# Substitutions in an antibody Fv against a DUF2188 protein

The target is a DUF2188 domain-containing protein from Cupriavidus.

Target sequence: MASKNIHVVPTYNGWAVQLEGGSGNEQRFTCQQHAIATGTEKAKRAKVELLIHGRDGQIHERNSFGQDTPDVQG

Starting Fv, numbered sequentially along each chain: VH: EVKLEESGGGLVQPGRSMKLSCVASGFDFKDHAMNWVRQSPEKGLEWIAQITITLVGGETYYSDSVKGRFTISRDDSKSSVYLQMKNLRSEDMGIYYCTWFPRGDKNWGQGTSVTVSS VL: DVVMTQTPLSLPVSLGDQASISCRSSQSLEDDDDPIYVHWYLQKPGQSPKLLIHRVSNRASGVPDRFSGSGSGTDFTLKISRVEAEDLGVYFCSQHSFLERTFGGGTKLELK

Co-folded model of the target and the binder:
Amino acid sequence: MASKNIHVVPTYNGWAVQLEGGSGNEQRFTCQQHAIATGTEKAKRAKVELLIHGRDGQIHERNSFGQDTPDVQG
Amino acid sequence: EVKLEESGGGLVQPGRSMKLSCVASGFDFKDHAMNWVRQSPEKGLEWIAQITITLVGGETYYSDSVKGRFTISRDDSKSSVYLQMKNLRSEDMGIYYCTWFPRGDKNWGQGTSVTVSS
Amino acid sequence: DVVMTQTPLSLPVSLGDQASISCRSSQSLEDDDDPIYVHWYLQKPGQSPKLLIHRVSNRASGVPDRFSGSGSGTDFTLKISRVEAEDLGVYFCSQHSFLERTFGGGTKLELK
């Protein structure tokens, strides 16, 4: 079962919550806090990571929910 | 160490096309958005284009000055980013840099020069 | 788009002087909990720009502590506590608080 991580990304006019892999089915938001709240809820339900991008397009924060992944160190 | 190496510049006539390349090493290229920025005496530093990481769709963004004429792309297997420039104008001449935004390492290449002249 | 206005355009100094460079944005770069994406670069003759300060006040790796950045809203400042010869060159600010990045016009730090 391949659960995909959730991303909060900047857009021209705000933010979006997307599945990893660019499915094209995204939710748009005007502020990052609302996108983070929605992305957090989705990541918790799917027990995946939430990756939060800054306005520069780089990943600034990575939050894990419901998984213990010690073997991903390295 | 981080290295970014641009290539593909040179002399080109107005209206013609040119493709720039940038090869990166020393960091995990696929995890970073990549940008092109150009520098000219007339306009200074000018952001041109960005391509996001492939994991979120590899979306592309362009400045208004080049939208419709330039295309940014990436090949993560070669740690490379490209800029296809079509219908070049004299206003496009300058030094083109590929860039990324690391937390304290080198984030600009040495640049490749583009001269648009007849 | 956001205009970044740098002052002064030229800053003549003696070695050992304190230097201060201002960058003003045409609109506020503040956003709720997000960092302010104002960066400072130094470009020496014949070289590409190099990052000095990112996100207003964070020094890049290897940058001496005589460099400091500050600011909020529309007003941002780079300070050099004691200018050394290797600090001479052109300083640029930039903002990336919007996807369309914009740069200041540059400030040339040069000897009197």
């Amino acid at each position: 079962m391949a659960s995909k991580n959730i991303h909060v990304v900047p857009t021209y006019n705000g933010w979006a919550v997307q599945l990893e892999g660019g499915s094209g089915n995204e939710q748009r938001f005007t502020c990052q806090q609302h996108a983070i709240a929605t992305g957090t809820e989705k990541a918790k339900r799917a027990k995946v990571e939430l990756l939060i991008h800054g306005r520069d397009g780089q990943i600034h924060e990575r939050n894990s929910f419901g998984q213990d992944t010690p073997d991903v160190q390295g | 160490e981080v290295k970014l190496e641009e290539s593909g510049g040179g002399l080109v006539q107005p209206g013609r096309s040119m493709k720039l390349s940038c090869v990166a090493s020393g960091f995990d290229f696929k995890d970073h958005a990549m940008n092109w920025v150009r520098q000219s005496p007339e306009k200074g530093l000018e952001w041109i284009a960005q391509i996001t990481i492939t994991l979120v769709g590899g979306e592309t963004y362009y400045s208004d000055s080049v939208k419709g004429r330039f295309t940014i792309s990436r090949d993560d297997s070669k740690s490379s980013v490209y800029l296809q420039m079509k219908n070049l104008r004299s206003e496009d001449m300058g030094i083109y840099y590929c860039t990324w935004f690391p937390r304290g390492d080198k984030n600009w290449g040495q640049g490749t020069s583009v001269t648009v002249s007849s | 788009d956001v205009v970044m206005t740098q002052t002064p355009l030229s800053l003549p100094v003696s070695l050992g002087d304190q230097a201060s460079i201002s960058c003003r944005s045409s609109q506020s770069l503040e956003d709720d909990d997000d960092p302010i994406y104002v960066h400072w670069y130094l470009q020496k003759p014949g070289q590409s720009p190099k990052l000095l300060i990112h996100r207003v006040s964070n020094r890049a790796s290897g940058v001496p502590d005589r460099f400091s950045g500050s600011g909020s809203g529309t007003d941002f400042t780079l300070k050099i506590s004691r200018v050394e010869a290797e600090d001479l060159g052109v300083y640029f600010c930039s903002q990336h608080s919007f996807l369309e990045r914009t740069f200041g016009g540059g400030t040339k730090l040069e000897l009197k």

All structures and binding outcomes here are computed predictions, not measurements.

## Mutant 1

Q: Would VL D34E and VL H96M tighten or loosen the grip on the target?

A: Tighten it, the prediction says. The longer VL E34 keeps the salt bridge to target R55 and packing on W15, adding a hydrogen bond to W15 and contact with Q32. VL M96 lies against target D56, as histidine does. Extra reach may help, though either substitution could be responsible. This mutant becomes the parent, the design to beat.

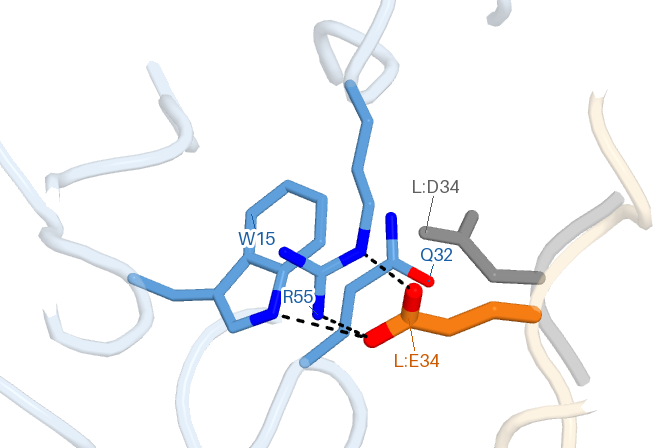
VL D34E, with the old side chain gray, the new orange, and target W15, Q32 and R55 blue. Only one of the repeated predictions is pictured each time, with dashes for its possible hydrogen bonds; the description keeps to bonds found in a majority of the models.

## Mutant 2

Q: Do VH V56L and VL E34D make this a weaker binder?

A: Yes, a weaker one is predicted, and the parent stays. No reliable pose emerges. VH V56 fits against target H7, V9 and H53, where leucine may be too large, but shortening VL E34 again could also contribute.

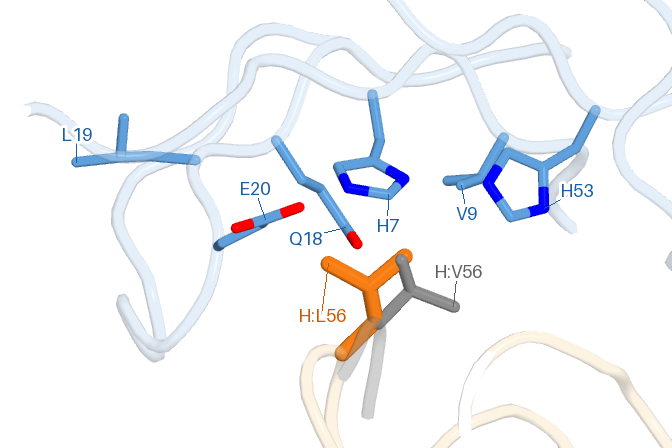
VH V56L beside target H7, V9 and H53.

## Mutant 3

Q: Should I worry about what VL F98N does to binding?

A: No, it seems to leave predicted binding alone, and it is not kept. The phenylalanine has no stable target contact, and asparagine only grazes target T11, Y12 and R55.

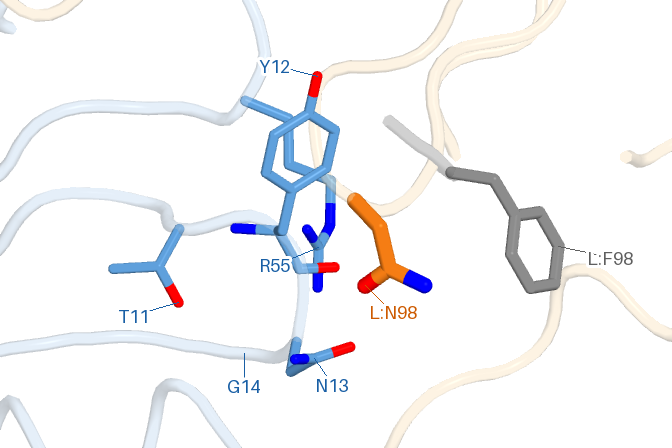
VL F98N near target T11, Y12 and R55, with the old binder overlaid on the new pose.

## Mutant 4

Q: Would VH P102V bind any differently from the parent?

A: No, essentially no differently in the prediction, so the parent stands. Proline rests on target D56 while valine only brushes it, suggesting that this packing contributes little.

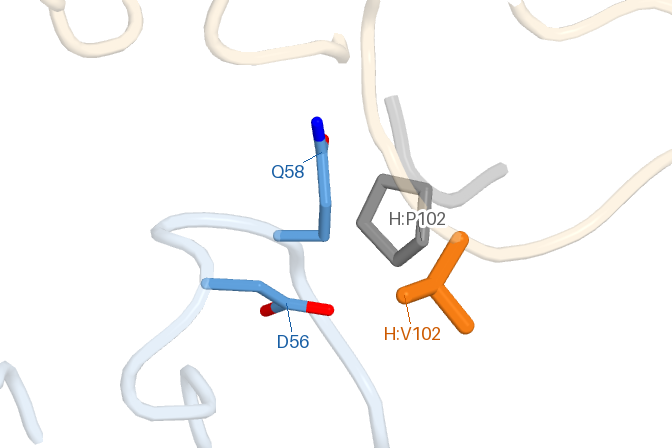
VH P102V beside target D56 and Q58.

## Mutant 5

Q: Would VH F101I and VL D32E tighten or loosen the grip?

A: Likely neither, as modelled, and neither is kept. VH 101 trades a backbone hydrogen bond to target Q58 for faint contact with D56 and Q58. Neither acid at VL 32 engages the target steadily.

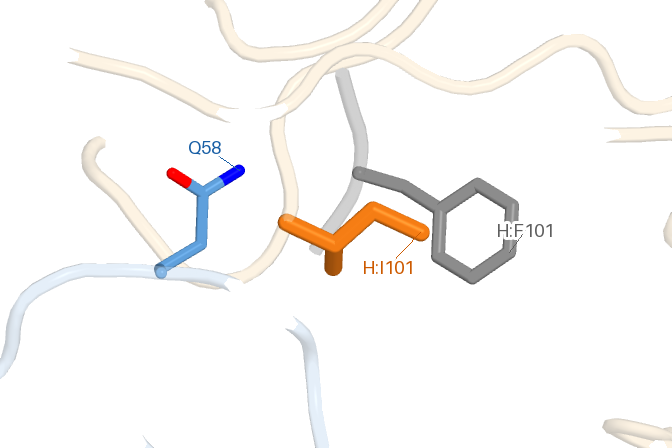
VH F101I beside target Q58.

## Mutant 6

Q: Can you tell me whether VH I53R and VL D32L make a weaker binder?

A: Yes, a far weaker one is predicted, and both are dropped. The mutant has no dependable pose. In the parent, VH I53 presses on target H53, whereas VL D32 lacks a steady partner. A long, charged arginine in a hydrophobic residue's place is therefore the likelier cause.

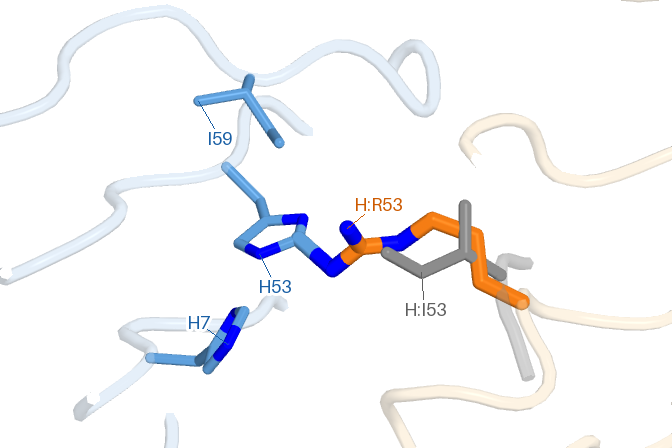
VH I53R among target H7, H53 and I59.

## Mutant 7

Q: Are VH P102F, VH R103E and VL F98N any cause for concern?

A: No, they are expected to enhance binding, and this becomes the parent. VH 102 shifts its packing from target D56 to Q58, while VL N98 again only skims the target. VH E103, replacing an arginine without steady contact, approaches the like-charged target D56, which is usually unfavorable. The broad phenylalanine ring plausibly helps, but its effect is not isolated.

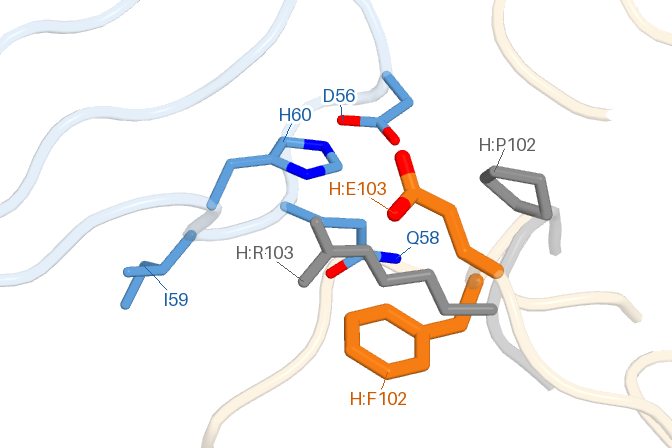
VH P102F and VH R103E near target D56, Q58 and H60.

## Mutant 8

Q: Would VH V56P, VH F102S and VL E34T leave the Fv binding any differently?

A: Yes, far more weakly by prediction, so the parent stays. No trustworthy pose results. Proline may distort the VH 56 backbone, which hydrogen-bonds to target Q18. Serine removes the ring lying on target Q58, and threonine cannot form the salt bridge to target R55. These possible costs cannot be separated.

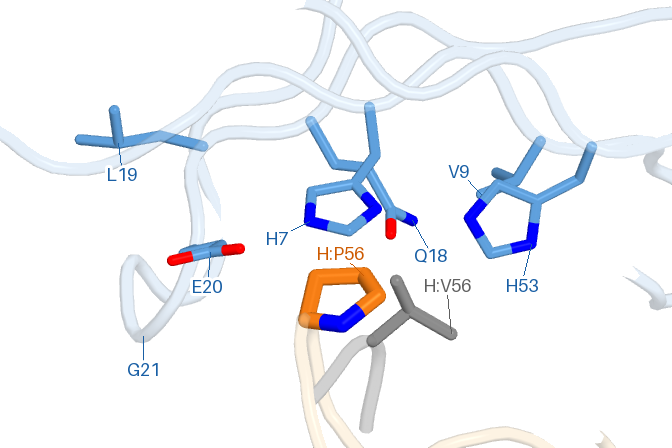
VH V56P near target H7, V9, Q18 and H53.

## Mutant 9

Q: Would VH L55N, VH F101H and VH F102W tighten or loosen the grip?

A: Loosen it greatly, as computed, and none is kept. VH N55 retains leucine's contacts with target E20 and G21, and VH H101 sits more firmly on target D56. However, VH W102 hardly reaches target Q58, and backbone hydrogen bonds vanish from VH A33 and W100 to target Q58, and from VH V56 to target Q18. The loops may be sitting less well.

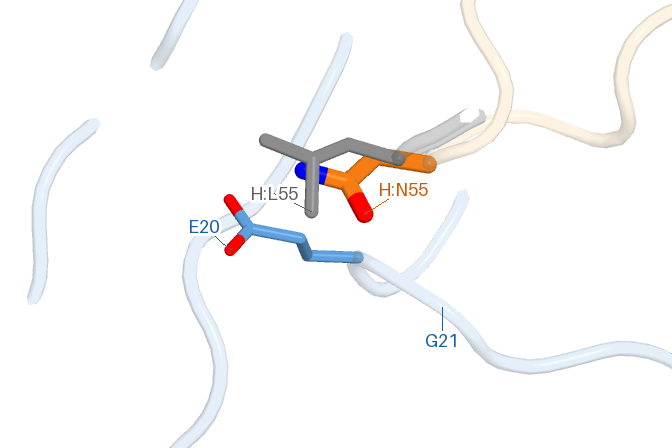
VH L55N beside target E20 and G21.

## Mutant 10

Q: Should I worry about VH A33E, VL D31S and VL Y37F?

A: Yes, binding is predicted to worsen sharply, and the parent stands. The pose is uncertain. Glutamate may crowd target G57, where the small VH A33 fits. Serine forfeits VL D31's salt bridge to target R55, and phenylalanine lacks the hydroxyl of VL Y37, which lies across target G54, R55 and D56. Any of these could matter.

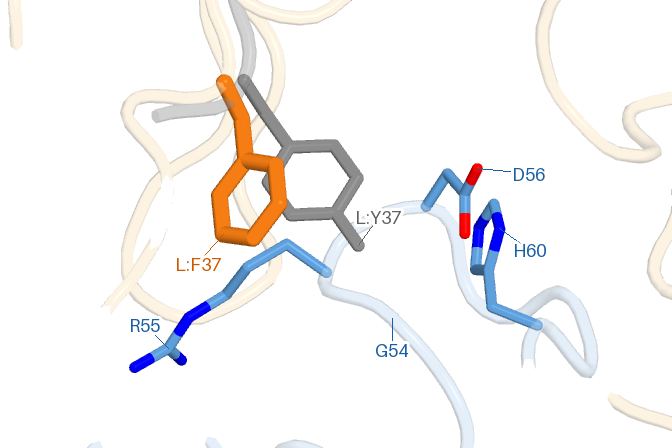
VL Y37F, overlaid on the earlier design's pose, near target G54, R55, D56 and H60.

## Mutant 11

Q: Would VH H32K bind any differently from the parent?

A: Yes, more strongly in the prediction, and it is carried forward. Both side chains only graze target Q58, so local contacts do not explain the gain. The effect may be indirect: VH F102 and VL Y37 gain packing on target H60, although VH W100 loses its backbone hydrogen bond to target Q58.

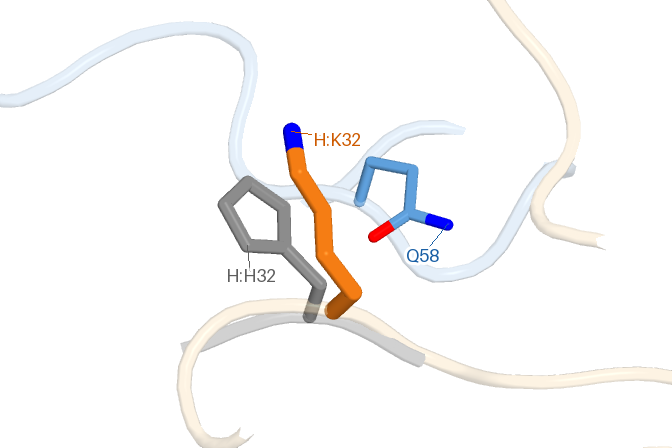
VH H32K beside target Q58.

## Mutant 12

Q: Do VH I53L, VH L55M and VL E30D make this a weaker binder?

A: Not weaker; it is predicted to be stronger, in fact, and becomes the parent. VH L53 keeps isoleucine's packing on target H53 and I59. The longer, flexible VH M55 retains target E20 and G21 and also reaches H7, a plausible but unproven source of the gain. VL 30 has no steady contact either way. Nearby, VL D33 gains contacts with target C31 and Q32, while VL D31 loses its salt bridge to target R55.

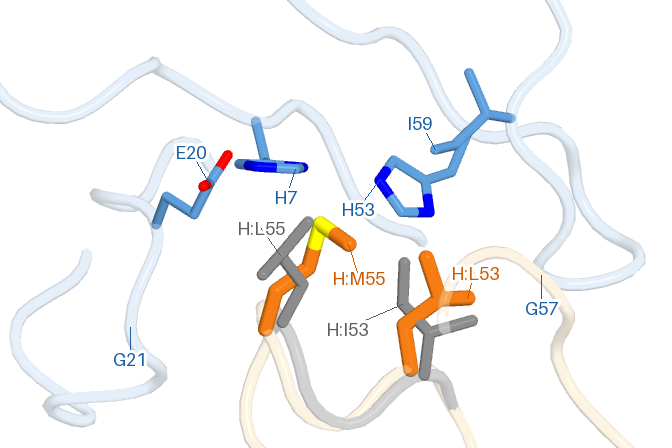
VH L55M and VH I53L among target H7, E20, G21, H53 and I59.

## Mutant 13

Q: Would VH F101R, VL D33Q and VL Y37H tighten or loosen the grip?

A: Loosen it, the prediction says, so all are dropped. VL Y37 spans target G54, R55, D56 and H60 and hydrogen-bonds to the R55 backbone, whereas the smaller histidine keeps only packing on R55. VL Q33 gives up aspartate's hydrogen bonds to the backbone of target Q32 and Q33. VH R101 loses only faint contacts, so the VL changes look more costly.

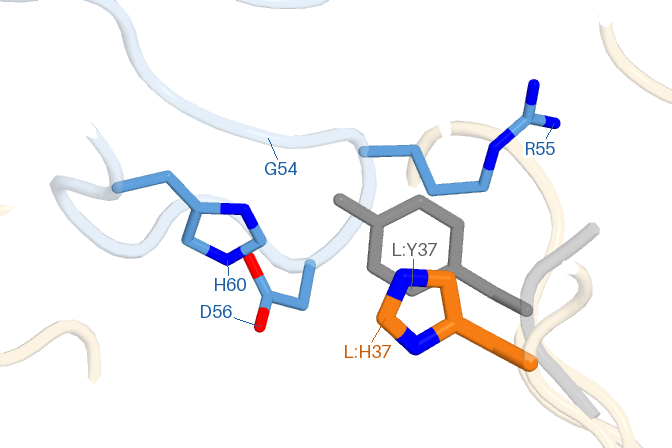
VL Y37H near target G54, R55, D56 and H60.

## Mutant 14

Q: Can you tell me whether VH A33G, VH F102Y and VL N98F make a weaker binder?

A: Yes, a far weaker one as modelled, and the parent stays. Without its methyl group, VH 33 stops packing on target G57. VL N98 by now lies against target Y12 and N13 and hydrogen-bonds to N13, all of which phenylalanine loses. VH Q50 also releases the target D56 backbone. VH Y102 adds target D56 and Q58 to its H60 contact, apparently without compensating.

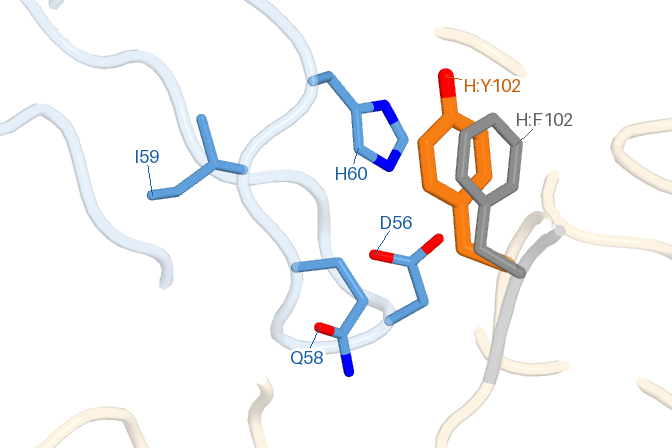
VH F102Y near target D56, Q58 and H60.

## Mutant 15

Q: Are VH G57S, VL E34V and VL R101E any cause for concern?

A: Yes, predicted binding is much worse, and none is kept. VL E101 loses arginine's hydrogen bond to the target R55 backbone. VL V34 still packs against target W15 and R55 but has no salt bridge. VH S57 newly brushes target Q18, while its neighbors VH M55 and V56 lose target H7 and V9, respectively. The damage may be shared.

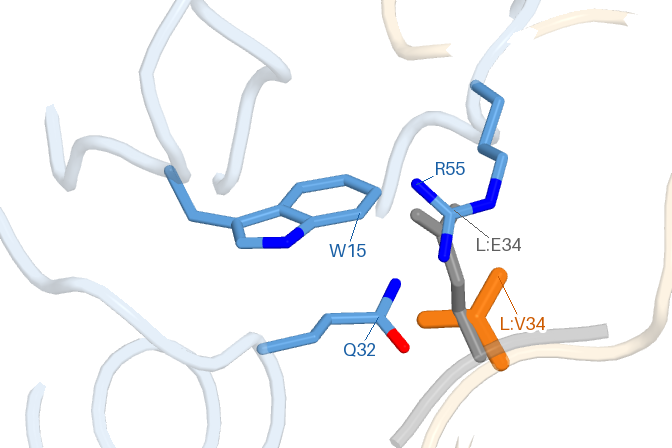
VL E34V beside target W15, Q32 and R55.

## Mutant 16

Q: Would VH F102L and VL E34I leave the Fv binding any differently?

A: No, essentially no differently as computed, so the parent stands. VH 102 moves its packing from target H60 to Q58. VL I34 loses the salt bridge but lies against target W15, Q32 and R55, suggesting that hydrophobic contact can stand in for charge here.

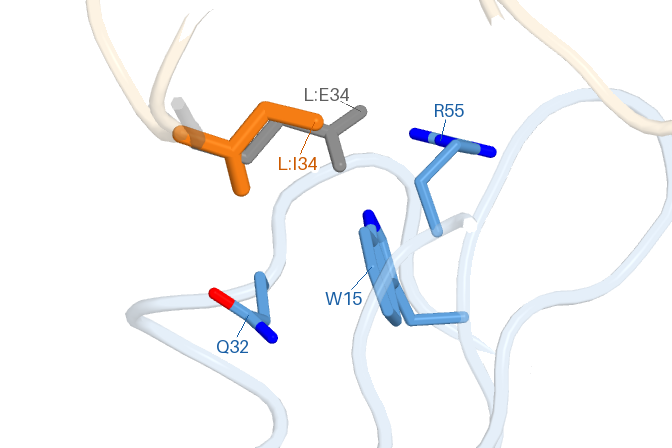
VL E34I beside target W15, Q32 and R55.

## Mutant 17

Q: Would VH F102L, VL D32Y and VL R101D tighten or loosen the grip?

A: Loosen it greatly, by prediction, and all are dropped. VH 102 loses target H60, VL 32 its slight touch on target Q33, and VL 101 its hydrogen bond to the target R55 backbone. Since VH F102L is tolerated in mutant 16, suspicion falls on VL R101D: a carboxylate cannot replace arginine as a hydrogen-bond donor.

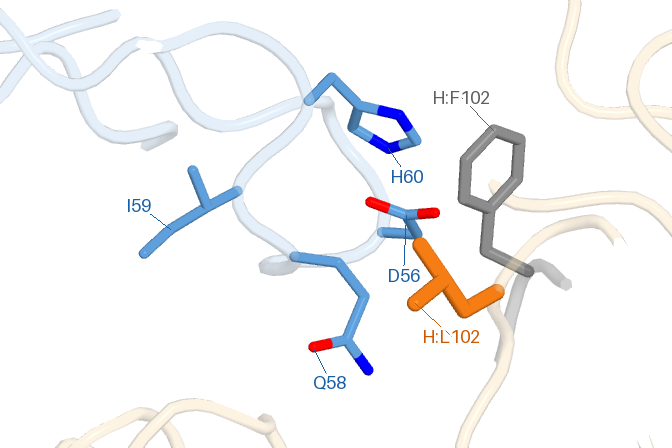
VH F102L near target D56, Q58 and H60.

## What the predictions favor

The best design is mutant 12, predicted to bind far better than the starting Fv, with a confidently modelled interface. It carries VH H32K, I53L, L55M, P102F and R103E, and VL E30D, D34E, H96M and F98N.

Final Fv: VH: EVKLEESGGGLVQPGRSMKLSCVASGFDFKDKAMNWVRQSPEKGLEWIAQITLTMVGGETYYSDSVKGRFTISRDDSKSSVYLQMKNLRSEDMGIYYCTWFFEGDKNWGQGTSVTVSS VL: DVVMTQTPLSLPVSLGDQASISCRSSQSLDDDDEPIYVHWYLQKPGQSPKLLIHRVSNRASGVPDRFSGSGSGTDFTLKISRVEAEDLGVYFCSQMSNLERTFGGGTKLELK

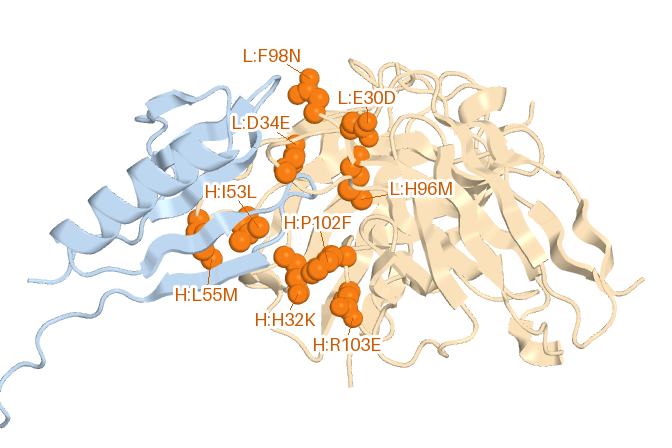
The final complex, with the target pale blue, the binder pale orange, and side chains changed from the start as orange spheres.

Against target H7, V9, H53 and I59, the predictions favor hydrophobic side chains: VH L53, M55 and V56. They also favor a small alanine at VH 33 against target G57, and phenylalanine or perhaps leucine at VH 102 near target Q58 and H60. Lysine at VH 32 helps despite little direct contact.

Around target R55 and D56, they favor the aromatic VL Y37, packing from VL M96, and hydrogen bonds to the target backbone from VL R101 and VH Q50. VL 34 can meet target W15 and R55 with glutamate or, apparently, isoleucine. The short, polar VL D33 and N98 supply further hydrogen bonds.

The predictions disfavor mutants with an acid at VL 101, arginine at VH 53, leucine or proline at VH 56, or replacements for VH A33 or VL Y37. Each of these comes with other substitutions, so its individual cost remains an inference.